Researcher: The target is a bacterial thioredoxin-like fold domain-containing protein, with this sequence: MAATRKIEVFSAGCAVCEDTIALINKIACPSCEVEILDMHKPEVSKKAKRYGIRSVPAVVVDGKLADCCAGRGPDEAALRAAGLGRPL

The starting design is a 69-residue minibinder: SREALEDVRAFGRWLRSYVPYMREILGLSREELREEVRGHARHMLERYPDDPEARRLVLEQEREMIRRL

Modelled complex:
Amino acid sequence: MAATRKIEVFSAGCAVCEDTIALINKIACPSCEVEILDMHKPEVSKKAKRYGIRSVPAVVVDGKLADCCAGRGPDEAALRAAGLGRPL
Amino acid sequence: SREALEDVRAFGRWLRSYVPYMREILGLSREELREEVRGHARHMLERYPDDPEARRLVLEQEREMIRRL
């Protein structure tokens, strides 16, 4: 089965962004396809606007903005609730 | 520690460059930007729970950035 969970991490290169990415990579499973999106790129910031992102880091799982991480730091429980680490 | 102070100085530089960018690109209000700065500062404090000098510098960076909003 080649099913994947698409994880988009909106990052601005801040300390909390780096820590969040490290946590995501730690708990990601083979079903997780992680893409780091650099907010300094116009196409990324446009996409962030479409998702209603107002803080970094922001994590989008299969097109749905996860309720985690921005301003509070990495949140493993919230990431797992969004599906990270659950095999498909 | 010296590594912690360098990290906090980089945090300060990041704030000063990124906060105006967030305001212009995402249209954040002054209140939203204040909360963003506070959240990032709290994360830095959690990184250095036992380094009073680093913690003092984090609070200084936060205060200065908020003052400029």
């Amino acid at each position: 089965m080649a099913a994947t969970r698409k994880i988009e991490v909106f990052s601005a290169g801040c300390a909390v962004c780096e820590d969040t990415i490290a946590l995501i990579n730690k708990i990601a499973c083979p079903s997780c396809e992680v893409e780091i999106l650099d907010m300094h790129k116009p196409e990324v910031s446009k996409k962030a606007k479409r998702y209603g992102i107002r803080s970094v880091p922001a994590v989008v799982v299969d097109g749905k903005l996860a309720d985690c991480c921005a301003g509070r730091g990495p949140d493993e429980a919230a990431l797992r609730a969004a599906g990270l680490g659950r095999p498909l | 520690s010296r590594e912690a102070l360098e990290d906090v100085r980089a945090f300060g530089r990041w704030l000063r460059s990124y906060v105006p960018y967030m305001r212009e690109i995402l249209g954040l209000s002054r209140e939203e930007l204040r909360e963003e700065v506070r959240g990032h500062a709290r994360h830095m404090l959690e990184r250095y729970p036992d380094d009073p000098e680093a913690r003092r510098l984090v609070l200084e960076q936060e205060r200065e950035m908020i003052r400029r909003l």

How does it sit?

Modeller: All the structures and outcomes here are computed predictions, so real binding may differ. The binder's first helix lies against target Ala12, Cys14, Met39, His40 and Lys49. Its second runs from target Arg54, Ser55 and Val56 to Ala15, Val16 and Asp19. Both chains have a His40.

Researcher: The first trial is Y21R+H43Y. Binder Tyr21 touches target Met39 and His40, while binder His43 meets target Ala15, Val16 and Asp19. Could these mutations cost some grip?

Modeller: No, the predicted grip tightens, and both are kept. Arg21 hydrogen-bonds to the backbone of target His40. Tyr43 retains the hydrogen bond to Asp19 and also reaches target Gly73 and Pro74. The larger ring may cover that patch better, though neither mutation is isolated.

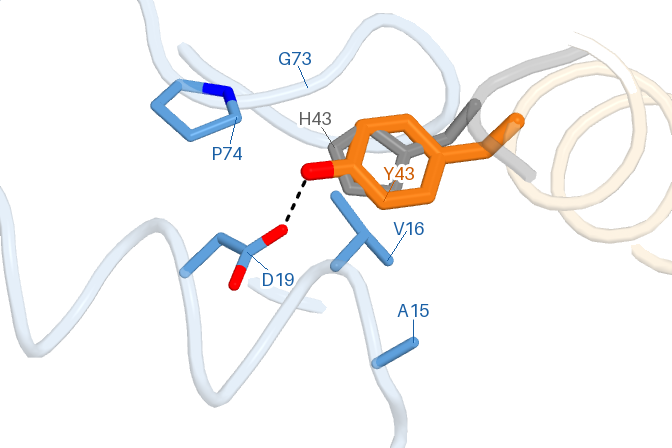
H43Y beside target Ala15, Val16, Asp19, Gly73 and Pro74, with the old side chain gray, the new orange and the target's residues blue. Dashes in these pictures mark polar contacts in a single prediction; the discussion ignores those that don't recur across predictions.

Researcher: In L28F+H40N, the leucine rests on target Arg54, and the histidine lies against target Cys14, Val16 and Val56, hydrogen-bonding to Val56's backbone. Stronger or weaker than the best design so far?

Modeller: Far weaker in the prediction, with no reliable placement. Asparagine may be too small to replace the ring, but phenylalanine could also contribute.

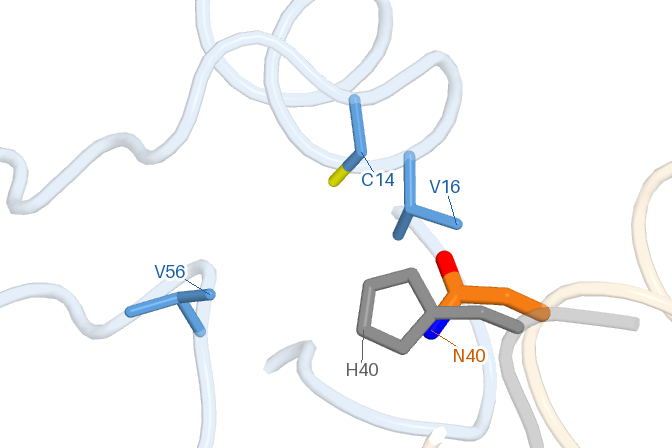
H40N with target Cys14, Val16 and Val56.

Researcher: M22D+I25S+Y43H changes residues touching target Met39, Ser45 and the Val16 patch, respectively. Is it worse at binding?

Modeller: Yes, it is predicted to be much worse, and its position is uncertain. Making two hydrophobic side chains polar probably sacrifices packing, with the lost tyrosine another possible cause.

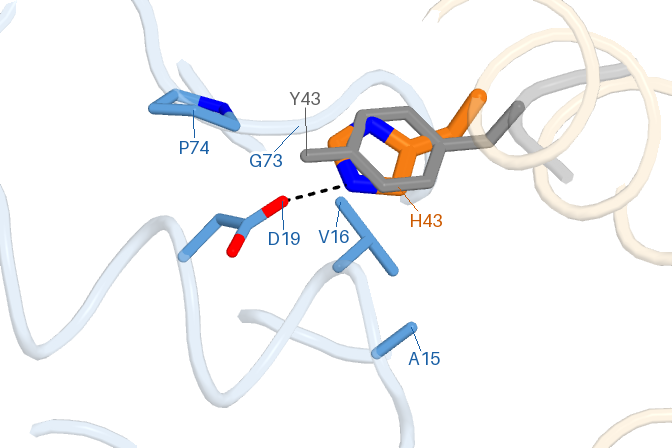
Y43H with target Ala15, Val16, Asp19, Gly73 and Pro74.

Researcher: R21Y+L26I replaces the arginine on target His40 and the leucine on target Lys49. Could it loosen the grip?

Modeller: No, the modelled grip stays about the same, and neither is adopted. Tyr21 hydrogen-bonds to the backbone of target Met39, while Ile26 touches Met39 and Lys49. Binder Glu36 loses its bond to target Val56, so gains and losses may cancel.

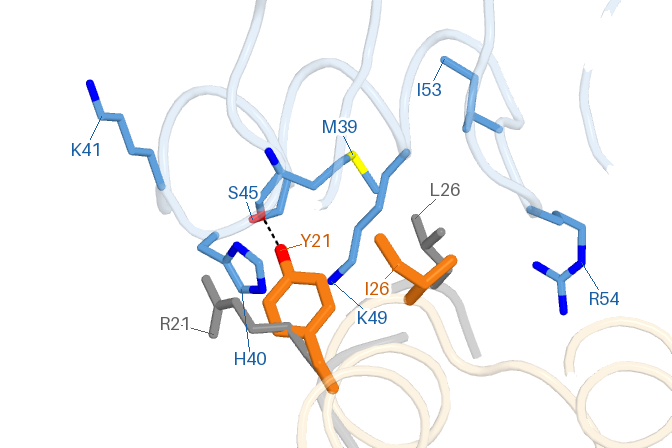
R21Y+L26I with target Met39, His40, Lys49 and Arg54.

Researcher: Binder Glu32 forms a salt bridge with target Arg54, and Glu36 hydrogen-bonds to target Ser55 and Val56's backbone. Is E32R+E36A stronger or weaker?

Modeller: Much weaker, by prediction, with no dependable arrangement. Arginine probably repels Arg54, and alanine's side chain cannot hydrogen-bond. Either could account for the loss.

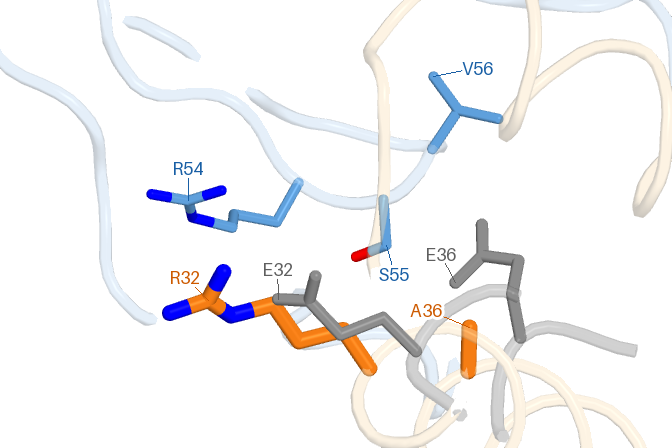
E32R+E36A with target Arg54, Ser55 and Val56.

Researcher: Binder Trp14 and Tyr18 both touch target Ala12, the tryptophan hydrogen-bonding to its backbone, and binder Arg47 pairs with target Asp19. Does W14F+Y18I+R47K bind worse?

Modeller: No, it is expected to bind better, and all three carry forward. Phe14 touches target Ala12, Cys14 and Val56, Ile18 meets target Ala12 and Met39, and Lys47 only grazes the target. Binder Ser17 gains a hydrogen bond to target His40. Smaller hydrophobic residues may let the helix settle better, though their separate effects are unknown.

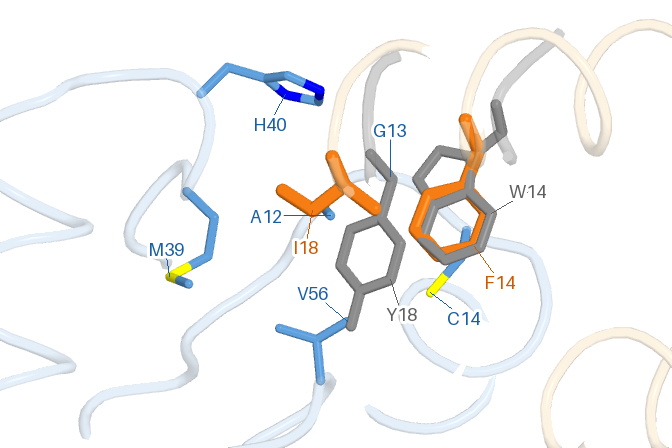
W14F+Y18I with target Ala12, Cys14, Met39 and Val56.

Researcher: F14W+I18N+Y43F alters that pair on target Ala12, plus the tyrosine bonded to target Asp19. Could it cost some grip?

Modeller: Yes, the predicted grip loosens sharply, leaving no trustworthy pose. Plausibly asparagine suits the nonpolar surface poorly, or the tyrosine's hydroxyl is missed.

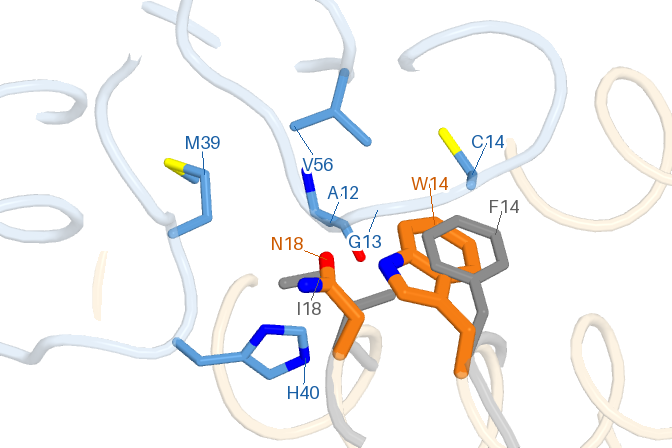
F14W+I18N laid onto the earlier design's pose, near target Ala12, Cys14, Met39 and Val56.

Researcher: Binder Ile25 lies on target Ser45 and Lys46, and binder Gly27 brushes target Arg54. Is I25Y+G27W stronger or weaker?

Modeller: Weaker, as modelled, although Tyr25 adds target Pro42 and Trp27 reaches target Lys49. Binder Leu26 loses its backbone hydrogen bond to Arg54, perhaps because the loop needs glycine's flexibility.

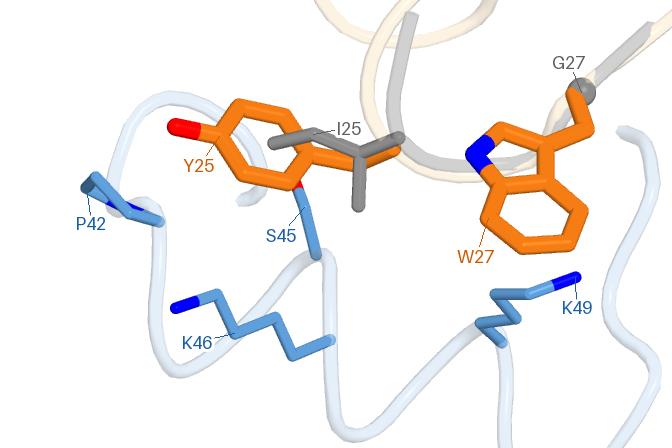
I25Y+G27W with target Pro42, Ser45, Lys46 and Lys49.

Researcher: E32W alone replaces the glutamate paired with target Arg54. Is that worse?

Modeller: Yes, predicted binding is worse. Tryptophan lies against Arg54 and hydrogen-bonds to its backbone, but the salt bridge and binder Leu26's backbone bond disappear. The new contacts apparently cannot compensate.

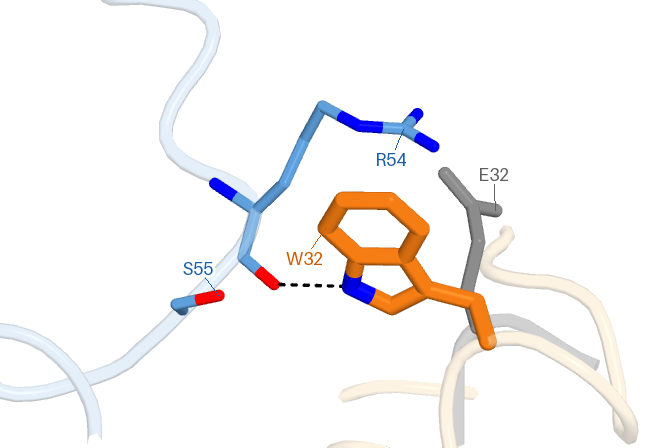
E32W with target Arg54 and Ser55.

Researcher: E32D shortens the same partner of target Arg54 while keeping its charge. Could that cost any grip?

Modeller: Yes, the computed grip loosens. Asp32 still makes the salt bridge, yet binder Leu26's backbone bond is lost again. Glutamate's extra length may hold Arg54 where both interactions can form.

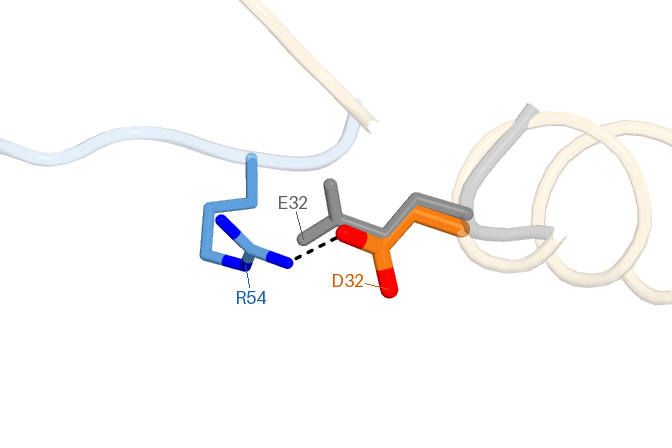
E32D with target Arg54.

Researcher: F14L+Y43L replaces the ring on target Ala12, Cys14 and Val56, and the ring spanning target Asp19 and Pro74. Stronger or weaker?

Modeller: The prediction is weaker. Leu14 touches target Gly13 and Cys14, while Leu43 meets target Val16, Arg72 and Gly73, with no bond to Asp19. Leucine probably lacks the reach or hydrogen bonding that these aromatic residues supply.

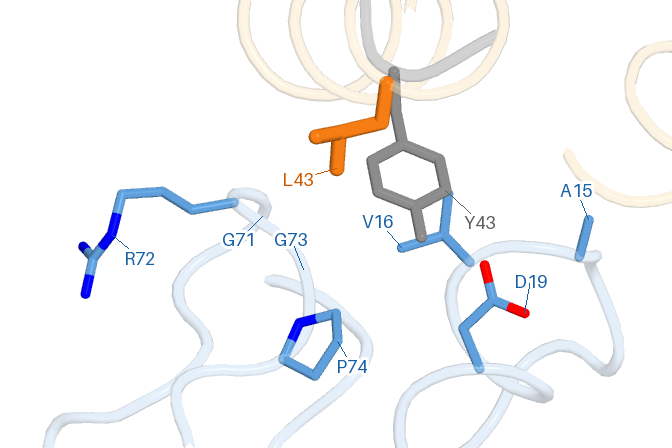
Y43L with target Val16, Asp19, Arg72 and Gly73.

Researcher: I18V+E32D+H40M changes the residues meeting target Met39, Arg54 and Val56, respectively. Is it worse at binding?

Modeller: Yes, far worse in the model, with no convincing placement. E32D is already unfavorable alone, and methionine cannot reproduce histidine's hydrogen bond to Val56, which may deepen the loss.

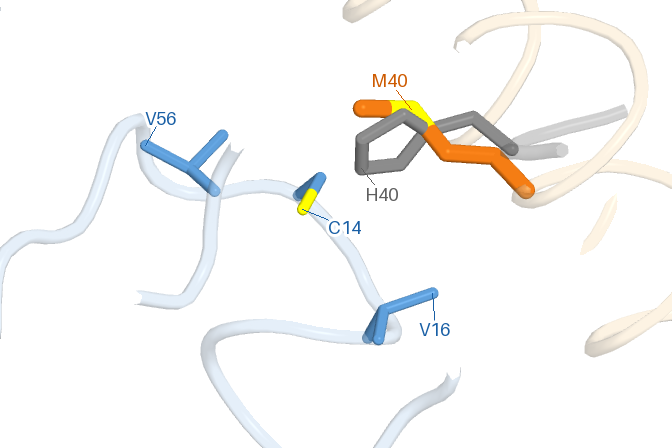
H40M with target Cys14, Val16 and Val56.

Researcher: In I25E+Y43H+K47R, the isoleucine touches target Ser45 and Lys46, the tyrosine covers the target's Val16 patch, and the lysine skims target Ala15 and Asp19. Could the grip suffer?

Modeller: Yes, it is predicted to loosen. Glu25 retains only Ser45, and Arg47 rests on Ala15. His43 still bonds to Asp19 but misses target Gly73 and Pro74. Reduced packing is a plausible cause.

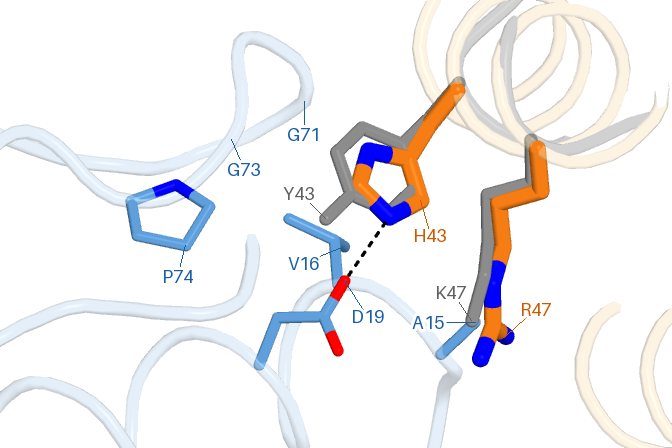
Y43H+K47R with target Ala15, Val16, Asp19, Gly73 and Pro74.

Researcher: S17T changes the serine hydrogen-bonded to target His40. Stronger or weaker than the best design so far?

Modeller: Stronger, by prediction, and it is kept. Thr17 trades that bond for packing against target His40, which binder Ile18 now touches too. Binder Asp7 reaches target Ala15, although binder Phe14 leaves target Cys14 and Val56. The added methyl group may improve the fit.

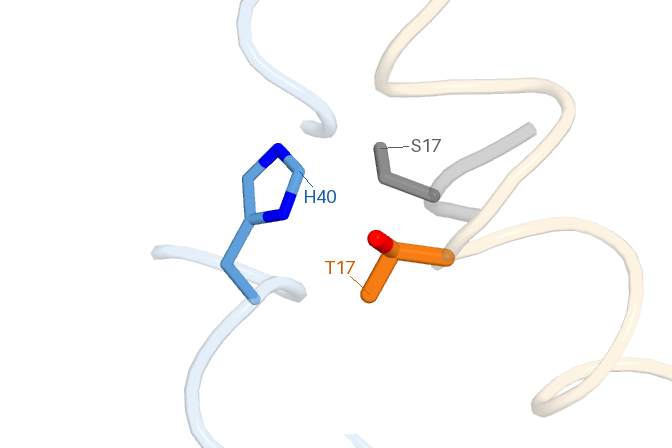
S17T with target His40.

Researcher: Binder Arg21 now bonds to the backbones of target Met39 and His40, while binder Tyr43 and Lys47 both engage target Asp19. Is R21L+Y43L+K47R worse?

Modeller: Yes, predicted binding is much worse, and no pose is dependable. Neither leucine offers a side-chain hydrogen bond, so both helices probably lose an attachment.

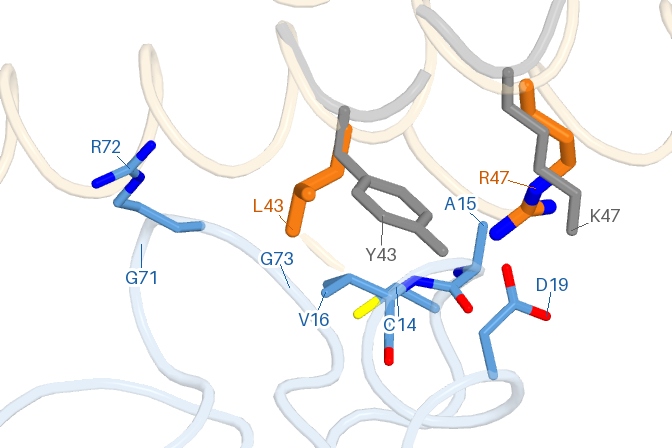
Y43L+K47R laid onto the earlier design's pose, near target Ala15, Val16 and Asp19.

Researcher: I18L+R21E changes that same arginine and the isoleucine on target Ala12, Met39 and His40. Could it cost some grip?

Modeller: Yes, the modelled grip loosens. Leu18 loses target His40, and Glu21 bonds to target Ser45 instead. Glutamate cannot donate hydrogen bonds to backbone carbonyls, which may explain part of the decline.

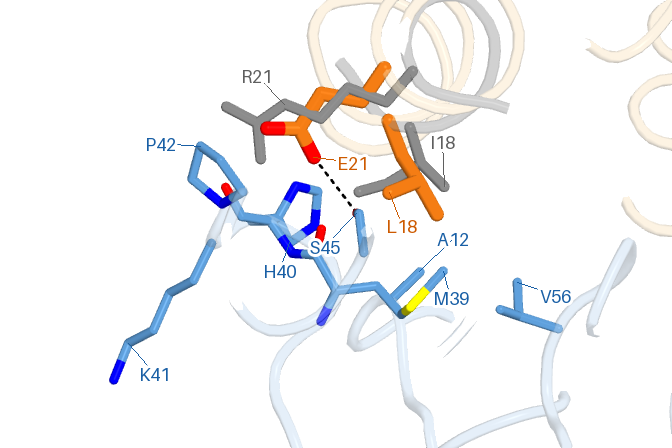
I18L+R21E with target Ala12, Met39, His40 and Ser45.

Researcher: R13H+E32Q+Y43L replaces an arginine grazing target His40, along with the partners of target Arg54 and Asp19. Stronger or weaker?

Modeller: Far weaker, as computed, with the placement unresolved. Removing glutamate's charge and tyrosine's hydroxyl together may undermine both ends of the second helix's contact.

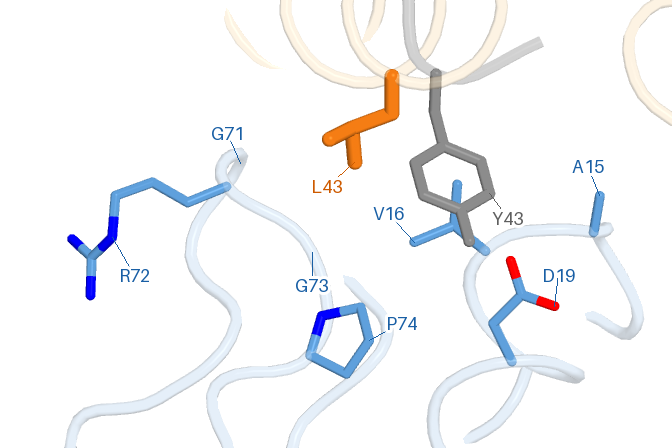
Y43L with target Ala15, Val16, Asp19 and Pro74.

Researcher: Y43E alone replaces the ring on target Ala15, Val16, Asp19, Gly73 and Pro74. Is it worse at binding?

Modeller: Yes, it is expected to be far worse. The binder adopts a different pose, with Glu43 bonded to the backbone of target Ala70. A carboxylate is probably unwelcome on a largely nonpolar patch beside the negative Asp19.

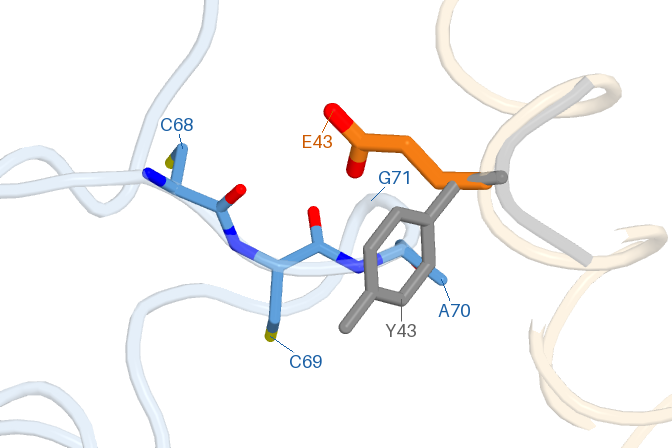
Y43E with the old binder laid onto the new pose, near target Cys68, Cys69, Ala70 and Gly71.

Researcher: Which design is best overall?

Modeller: The one carrying W14F+S17T+Y18I+Y21R+H43Y+R47K. It is predicted to bind far better than the start, with a confidently modelled interface. Its sequence is: SREALEDVRAFGRFLRTIVPRMREILGLSREELREEVRGHARYMLEKYPDDPEARRLVLEQEREMIRRL

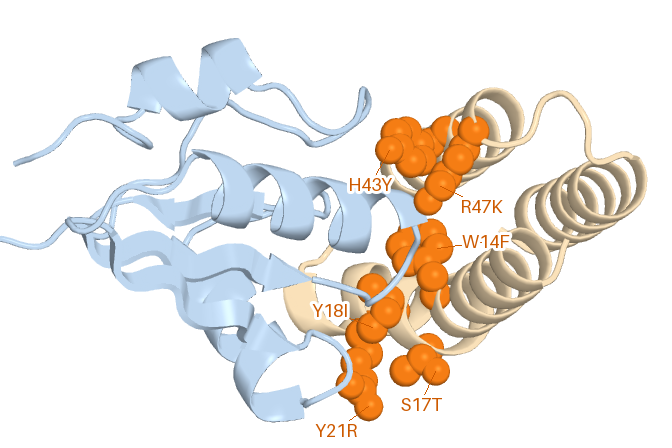
The final complex, with the target pale blue, the binder pale orange and side chains that differ from the start as orange spheres.

Researcher: What does this target want from a binder?

Modeller: On the binder's second helix, the predictions favor Glu32, with the charge and length to meet target Arg54, and Tyr43, which covers the target's Val16 and Pro74 while bonding to Asp19. Single mutations support both. Binder Glu36 and His40 hydrogen-bond to target Val56's backbone and also seem important, though that evidence comes from combined mutations. Binder Lys47 adds a salt bridge to Asp19.

On the first helix, they favor threonine at 17 against target His40. Less certainly, they favor hydrophobic Phe14, Ile18, Met22 and Ile25, a hydrogen-bond donor at 21, and glycine at 27 in the following loop. They disfavor an acid at 43, a shorter or uncharged residue at 32, polar replacements on the hydrophobic face, and changes that break binder Leu26's backbone bond to target Arg54.